Student: The target is a bacterial IS200/IS605 family transposase, with this sequence: MHTYTSNAIHLVFATKDRKRTIDDEIRPRVHAYLGGIAKSIGCIPVSIGGVADHTHGLIVIPARLALADVVKRLKVGSTNWIRDTAPSRRSFEWQRGYGAFSVSRSAWPSVVRYIEAQEAHHRKRTFAEEYVKLLEAHRIEYDPAFLWA

The starting minibinder is: MSTKELYERIFERLKEAMRENFPDETVRLLVDAIEKLLEKGLYPLFVNGFFMTGAIYGGPDKAESDDEDLRGFSRVFKVFLEEVEEVERRARR

In silico complex, binder last:
Amino acid sequence: MHTYTSNAIHLVFATKDRKRTIDDEIRPRVHAYLGGIAKSIGCIPVSIGGVADHTHGLIVIPARLALADVVKRLKVGSTNWIRDTAPSRRSFEWQRGYGAFSVSRSAWPSVVRYIEAQEAHHRKRTFAEEYVKLLEAHRIEYDPAFLWA
Amino acid sequence: MSTKELYERIFERLKEAMRENFPDETVRLLVDAIEKLLEKGLYPLFVNGFFMTGAIYGGPDKAESDDEDLRGFSRVFKVFLEEVEEVERRARR
């Protein structure tokens, strides 16, 4: 086999209505479980992180899998698992939809830093704050100034 | 219509919606960030950043939310989607 692909995707998806249900107690386990699902279906979870109301992943997706199917597997599997961990979590839901950015290899470090820095934010960010931070994480792919001087 | 003109049209419509739905400080932060992108010709980052951030906020379905940020964002995002769709429609003519 000599087919080579690099389909690294920055995924983001949120809890329904941005409810802060992925609390400090369960959050590391949720991220680990999502990584486990990704691995089990043939993806490479480069980084998974997030806060109480949304999750980010940088995930390499093999050419044979559709992005939508990967997200569905991640959401369904994690929903079932989260609901099973405690009676208080039986109503857990992800919000419908997701965001996805293709990420070149050169941008992996910046995106990984962005994902890893998510847990440093204990307060809810405004839309403008989230927008600016996301732009900064992906800027290196689009700003030709980094290509030369 | 050039690519630049299409993205500037989206931005002008977005500015109107943002002023109606966000506090002044939020509008200034967003406008400043987007203007810098447009000056550098970074149109995909402007648009894709809005889609990605929108996923955190649940897209256009929260216009009736009790949460002011979700409500304001949802209304602005609906305008964004309409303008992007209009641009795509014109490109097909």

Tutor: All structures and binding effects here, however plausible, are computed rather than measured.

Student: What does I56N do? Binder Ile56, in helix 3, rests against target Val12, Arg18 and His54.

Tutor: It is expected to hurt greatly, and no reliable binding pose emerges. Asparagine is probably too short and polar to replace isoleucine's packing.

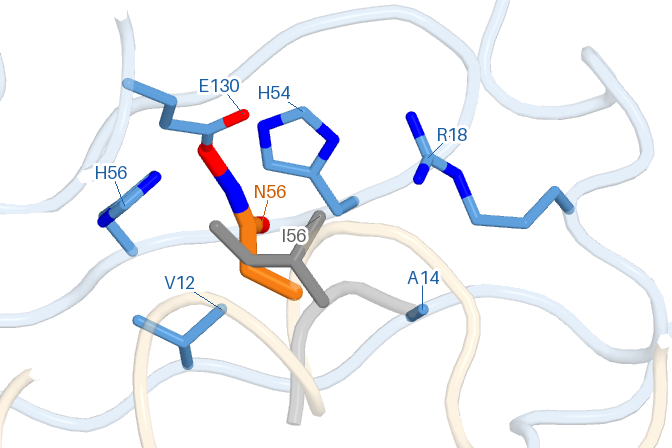
I56N, with the old side chain gray, the new one orange, and target residues including Val12, Arg18 and His54 blue. Only one of the repeated predictions is pictured each time, with dashes for its possible hydrogen bonds; the discussion ignores those that don't recur across predictions.

Student: And I56D with Y57I? Binder Tyr57 touches target Arg18 and Phe127, hydrogen-bonding to Arg18 and the backbone from Arg125 to Phe127.

Tutor: The calculation strongly disfavors this mutant and cannot place it confidently. A buried charge or lost hydrogen bonds could be responsible.

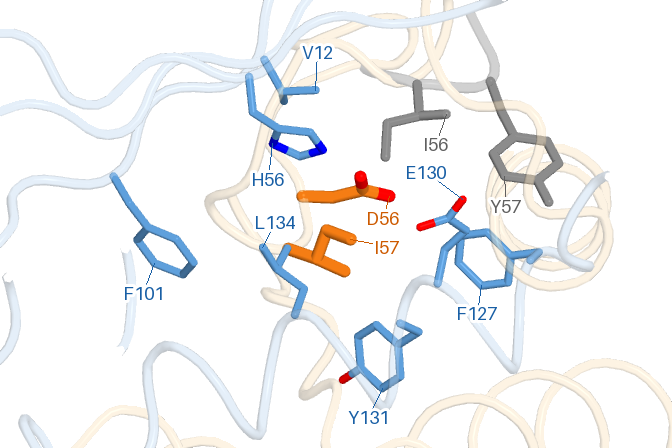
I56D and Y57I, overlaid on the parent pose near target Val12, His56 and Phe127.

Student: What about A33G? Binder Ala33, in helix 2, just grazes target Val132 and Leu135.

Tutor: That is expected to hurt. Glycine makes no lasting contact, and contacts elsewhere shift. Its flexibility may weaken the helix.

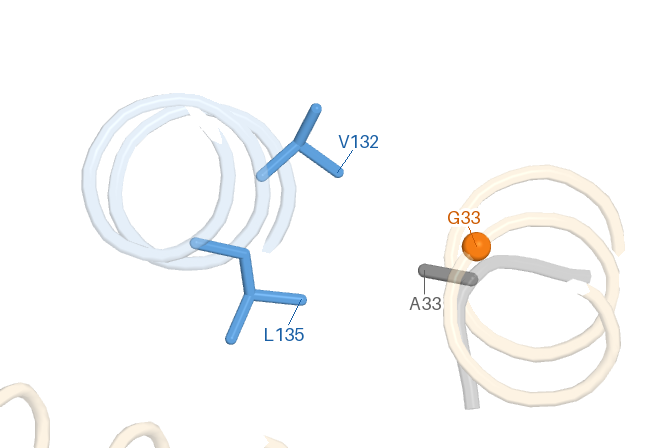
A33G beside target Val132 and Leu135.

Student: F46D changes a helix 3 residue whose backbone hydrogen-bonds to target Tyr131. How does it fare?

Tutor: It is heavily disfavored, leaving the pose uncertain. Aspartate has the same backbone, so the ring may matter by supporting the binder's fold.

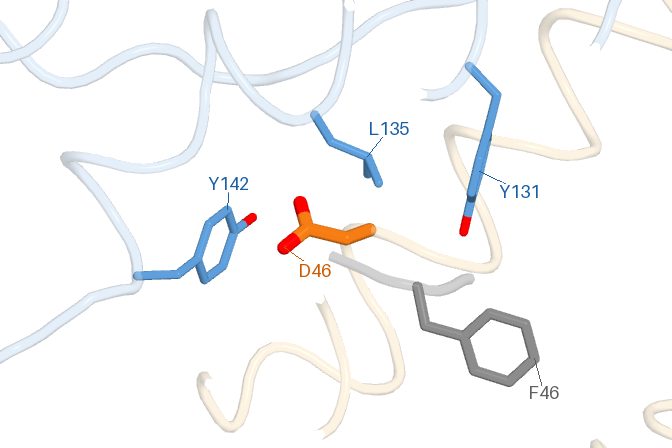
F46D, overlaid on the parent pose near target Tyr131, Leu135 and Tyr142.

Student: How about M52G with Y57E? Besides replacing that tyrosine, it changes binder Met52, which lies against target His10, Val12, Gly99, Ala100, Phe101 and Leu134.

Tutor: The pair is expected to hurt badly, with no dependable pose. Glycine presumably leaves that patch uncovered, but losing the tyrosine could matter too.

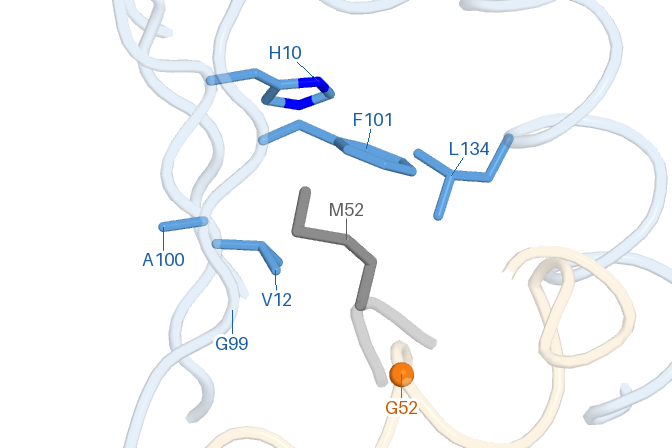
M52G, overlaid on the parent pose near target His10, Val12, Phe101 and Leu134.

Student: And A33L with M52Q, revisiting the grazing alanine and that methionine?

Tutor: Strongly disfavored, again without a convincing complex. Glutamine may be too polar for methionine's site, though leucine's effect cannot be separated.

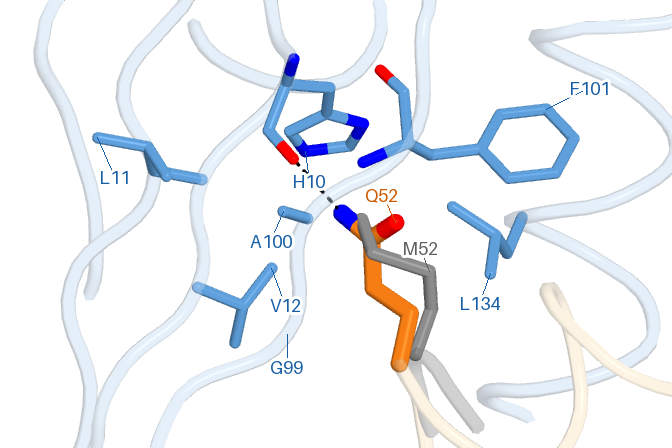
M52Q among target His10, Val12, Phe101 and Leu134.

Student: What does I34L do? Binder Ile34, in helix 2, touches target Tyr131.

Tutor: It is expected to hurt, and the placement becomes uncertain. Both side chains are hydrophobic and equal in size, so branching probably matters.

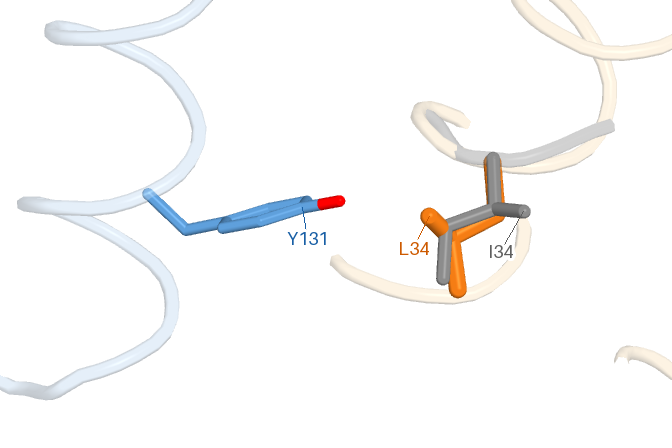
I34L beside target Tyr131.

Student: What about F46E with F73Y? Binder Phe46 has that backbone bond, and Phe73, in helix 4, leans on target Phe127.

Tutor: The calculation disfavors them sharply and finds no trustworthy pose. An acid at position 46 may disturb the fold, as suspected for aspartate, but the added hydroxyl could contribute.

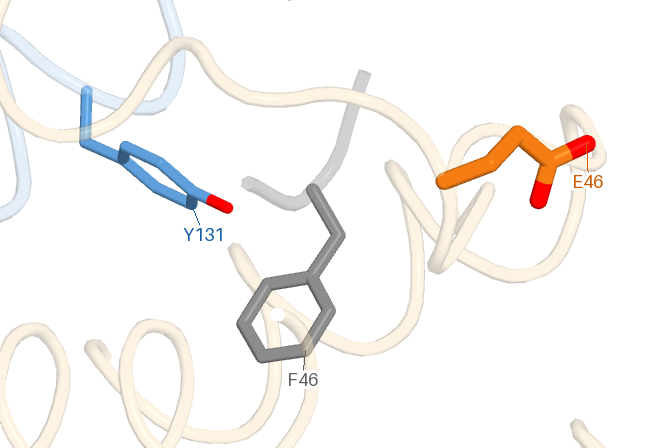
F46E, overlaid on the parent pose near target Tyr131.

Student: And T53M? Binder Thr53, in helix 3, meets target Phe127, Glu130 and Tyr131.

Tutor: This is expected to help greatly, and it enters the parent sequence. Methionine keeps those partners and also reaches target Leu134. Its long, flexible side chain probably fills hydrophobic space, outweighing hydrogen bonds lost elsewhere.

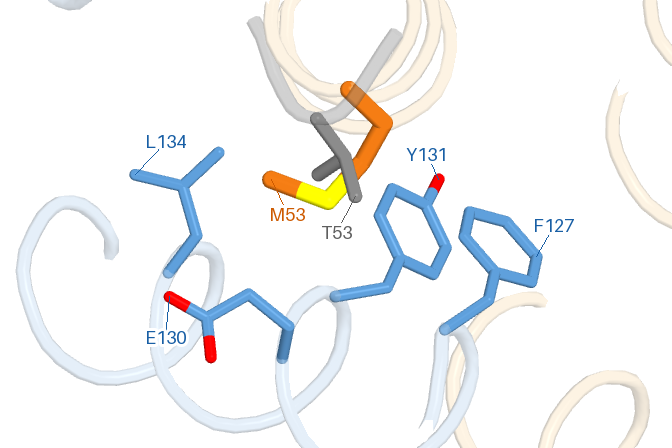
T53M among target Phe127, Glu130, Tyr131 and Leu134.

Student: How does N48D fare? Binder Asn48, in helix 3, sits against target Phe101.

Tutor: It is strongly disfavored. Aspartate still touches Phe101, so the contacts don't explain it. A negative charge beside that ring may be costly to shield from water.

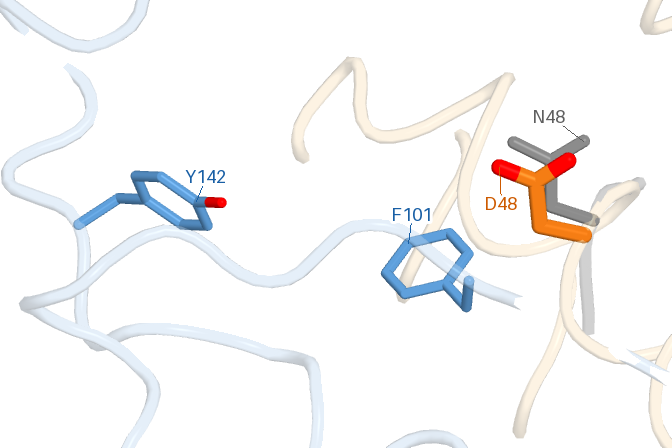
N48D near target Phe101 and Tyr142.

Student: What about I56Q with K62H? Binder Ile56 touches target Val12, Arg18 and His54, while Lys62, in a binder loop, forms a salt bridge with target Asp17.

Tutor: The calculation favors the pair, so both join T53M in the parent sequence. Gln56 keeps target Val12 and His54 and hydrogen-bonds to target His56, while His62 trades the salt bridge for contact with target Arg18. Glutamine may reach a partner that asparagine could not, though neither substitution can be credited alone.

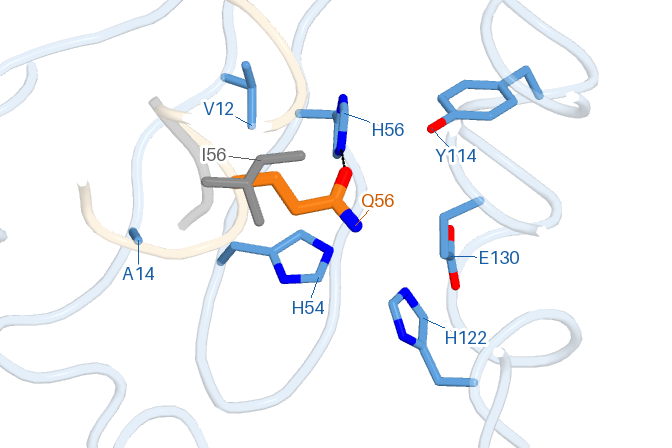
I56Q near target Val12, His54 and His56.

Student: And G49M? Binder Gly49, in helix 3, only brushes target Tyr131, Leu134 and Leu135.

Tutor: It is expected to hurt severely, and no clear pose remains. The helix may approach the target too closely to admit a large side chain.

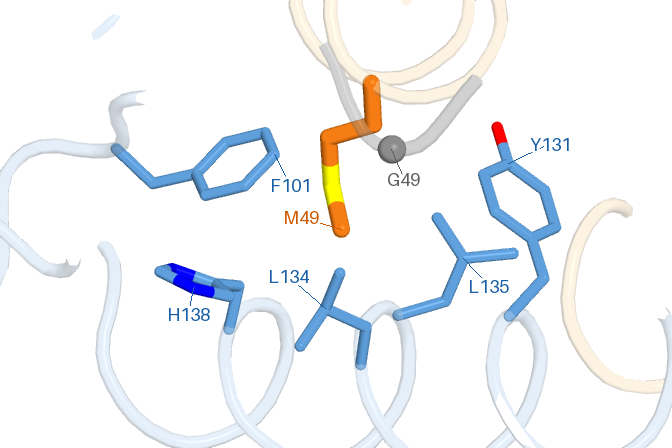
G49M near target Tyr131, Leu134 and Leu135.

Student: What of F46Y with D69A? Binder Phe46 bonds to target Tyr131, while Asp69, in helix 4, touches target Thr126 and Phe127 and hydrogen-bonds to the latter's backbone.

Tutor: This mutant is heavily disfavored. Tyr46 keeps its backbone bond, but Ala69 has no stable contact. Losing aspartate's anchor is a plausible cause, although tyrosine may also fit poorly.

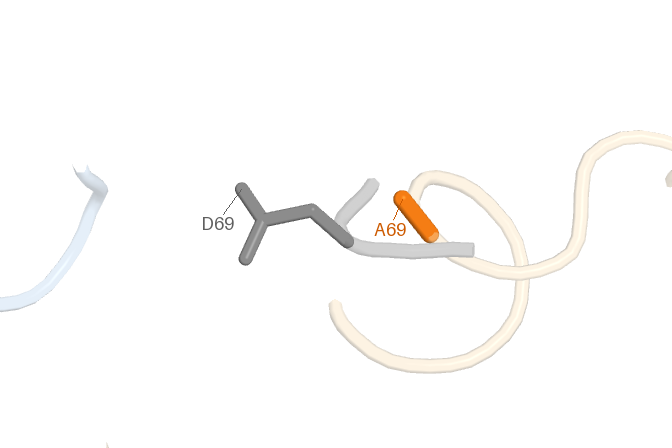
D69A, with the parent binder overlaid on the mutant's pose and no target residue close enough to draw.

Student: How about F73W, where the binder's phenylalanine meets target Phe127?

Tutor: The calculation disfavors it. Tryptophan still touches Phe127, but binder Phe22 no longer does, suggesting that the larger ring crowds its neighbor out.

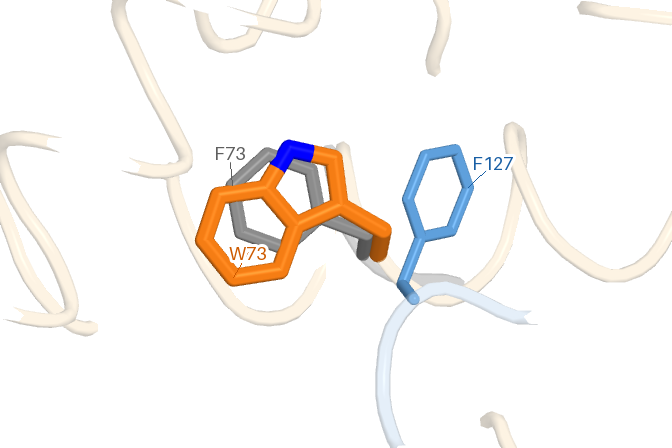
F73W beside target Phe127.

Student: And G49F, at the glycine that brushes target Tyr131, Leu134 and Leu135?

Tutor: It is expected to hurt greatly, even though the ring contacts those residues plus target Phe101, His138 and Ile140. Binder Leu45 loses target Leu135 and His138. As with methionine, bulk here probably disrupts a close fit, so added contacts need not mean better packing.

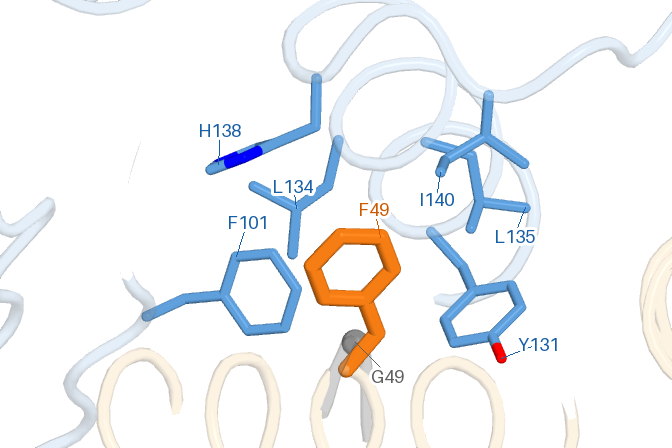
G49F among target Phe101, Tyr131, Leu134, Leu135, His138 and Ile140.

Student: What does F50V do? Binder Phe50, in helix 3, lies against target Phe127 and Tyr131.

Tutor: It is disfavored by a wide margin. Valine retains Tyr131 but loses Phe127, apparently being too short to span both rings.

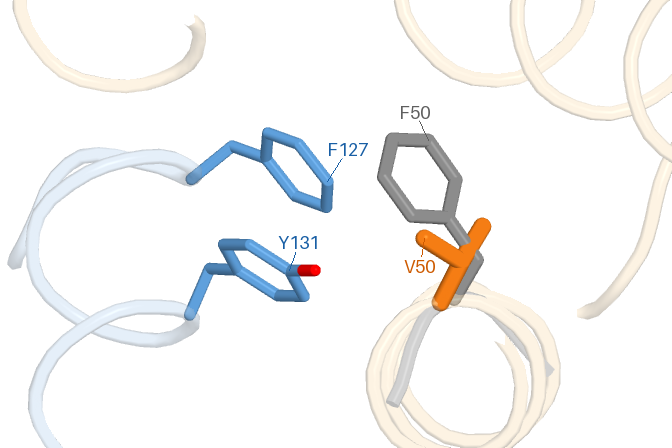
F50V near target Phe127 and Tyr131.

Student: And Q56Y with G58S? Binder Gln56 contacts target Val12, His54 and His56, while Gly58, in a binder loop, skims target Ala14, Arg18 and Gln95.

Tutor: Together they are expected to hurt badly, with no reliable placement. Tyrosine may be too bulky, or serine may restrict a turn that needs glycine.

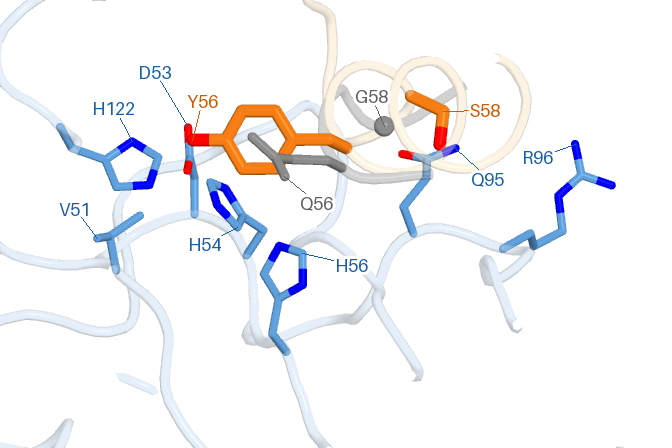
Q56Y and G58S, overlaid on the parent pose near target His54, His56 and Gln95.

Student: Which design comes out best overall?

Tutor: The one carrying T53M, I56Q and K62H, which is strongly favored over the start and has a confidently predicted interface: MSTKELYERIFERLKEAMRENFPDETVRLLVDAIEKLLEKGLYPLFVNGFFMMGAQYGGPDHAESDDEDLRGFSRVFKVFLEEVEEVERRARR

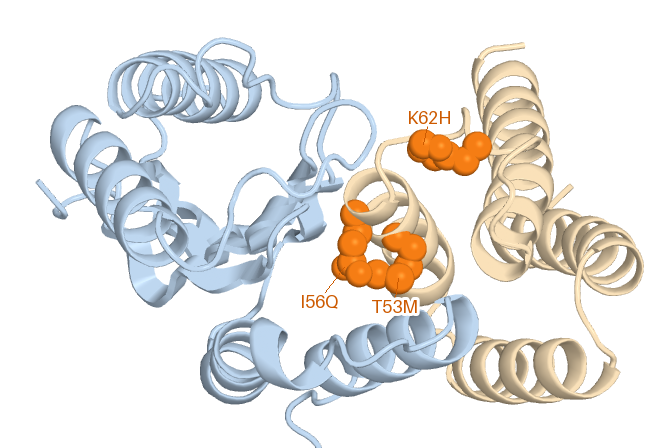
The final complex, with the target pale blue, the binder pale orange, and the T53M, I56Q and K62H side chains as orange spheres.

Student: So what does this target want from a binder?

Tutor: The predictions favor closely fitted hydrophobic packing, centered on binder helix 3. Phe50 spans target Phe127 and Tyr131, Met53 extends to target Leu134, and Met52 covers the target strands around Val12 and Phe101. Binder Phe22, Leu30, Ile34, Leu45 and Phe73 surround this core, and Phe46 probably supports it.

At the edges, they favor well-placed polar groups: binder Gln56 bonding to target His56, seen only together with binder His62, and probably binder Asp69 bonding to the target backbone.

They disfavor bulk at binder position 49, acids at 46 or 48, glycine at 33, valine at 50 and asparagine at 56. Even the conservative I34L and F73W are expected to hurt, so shape appears to matter alongside hydrophobicity.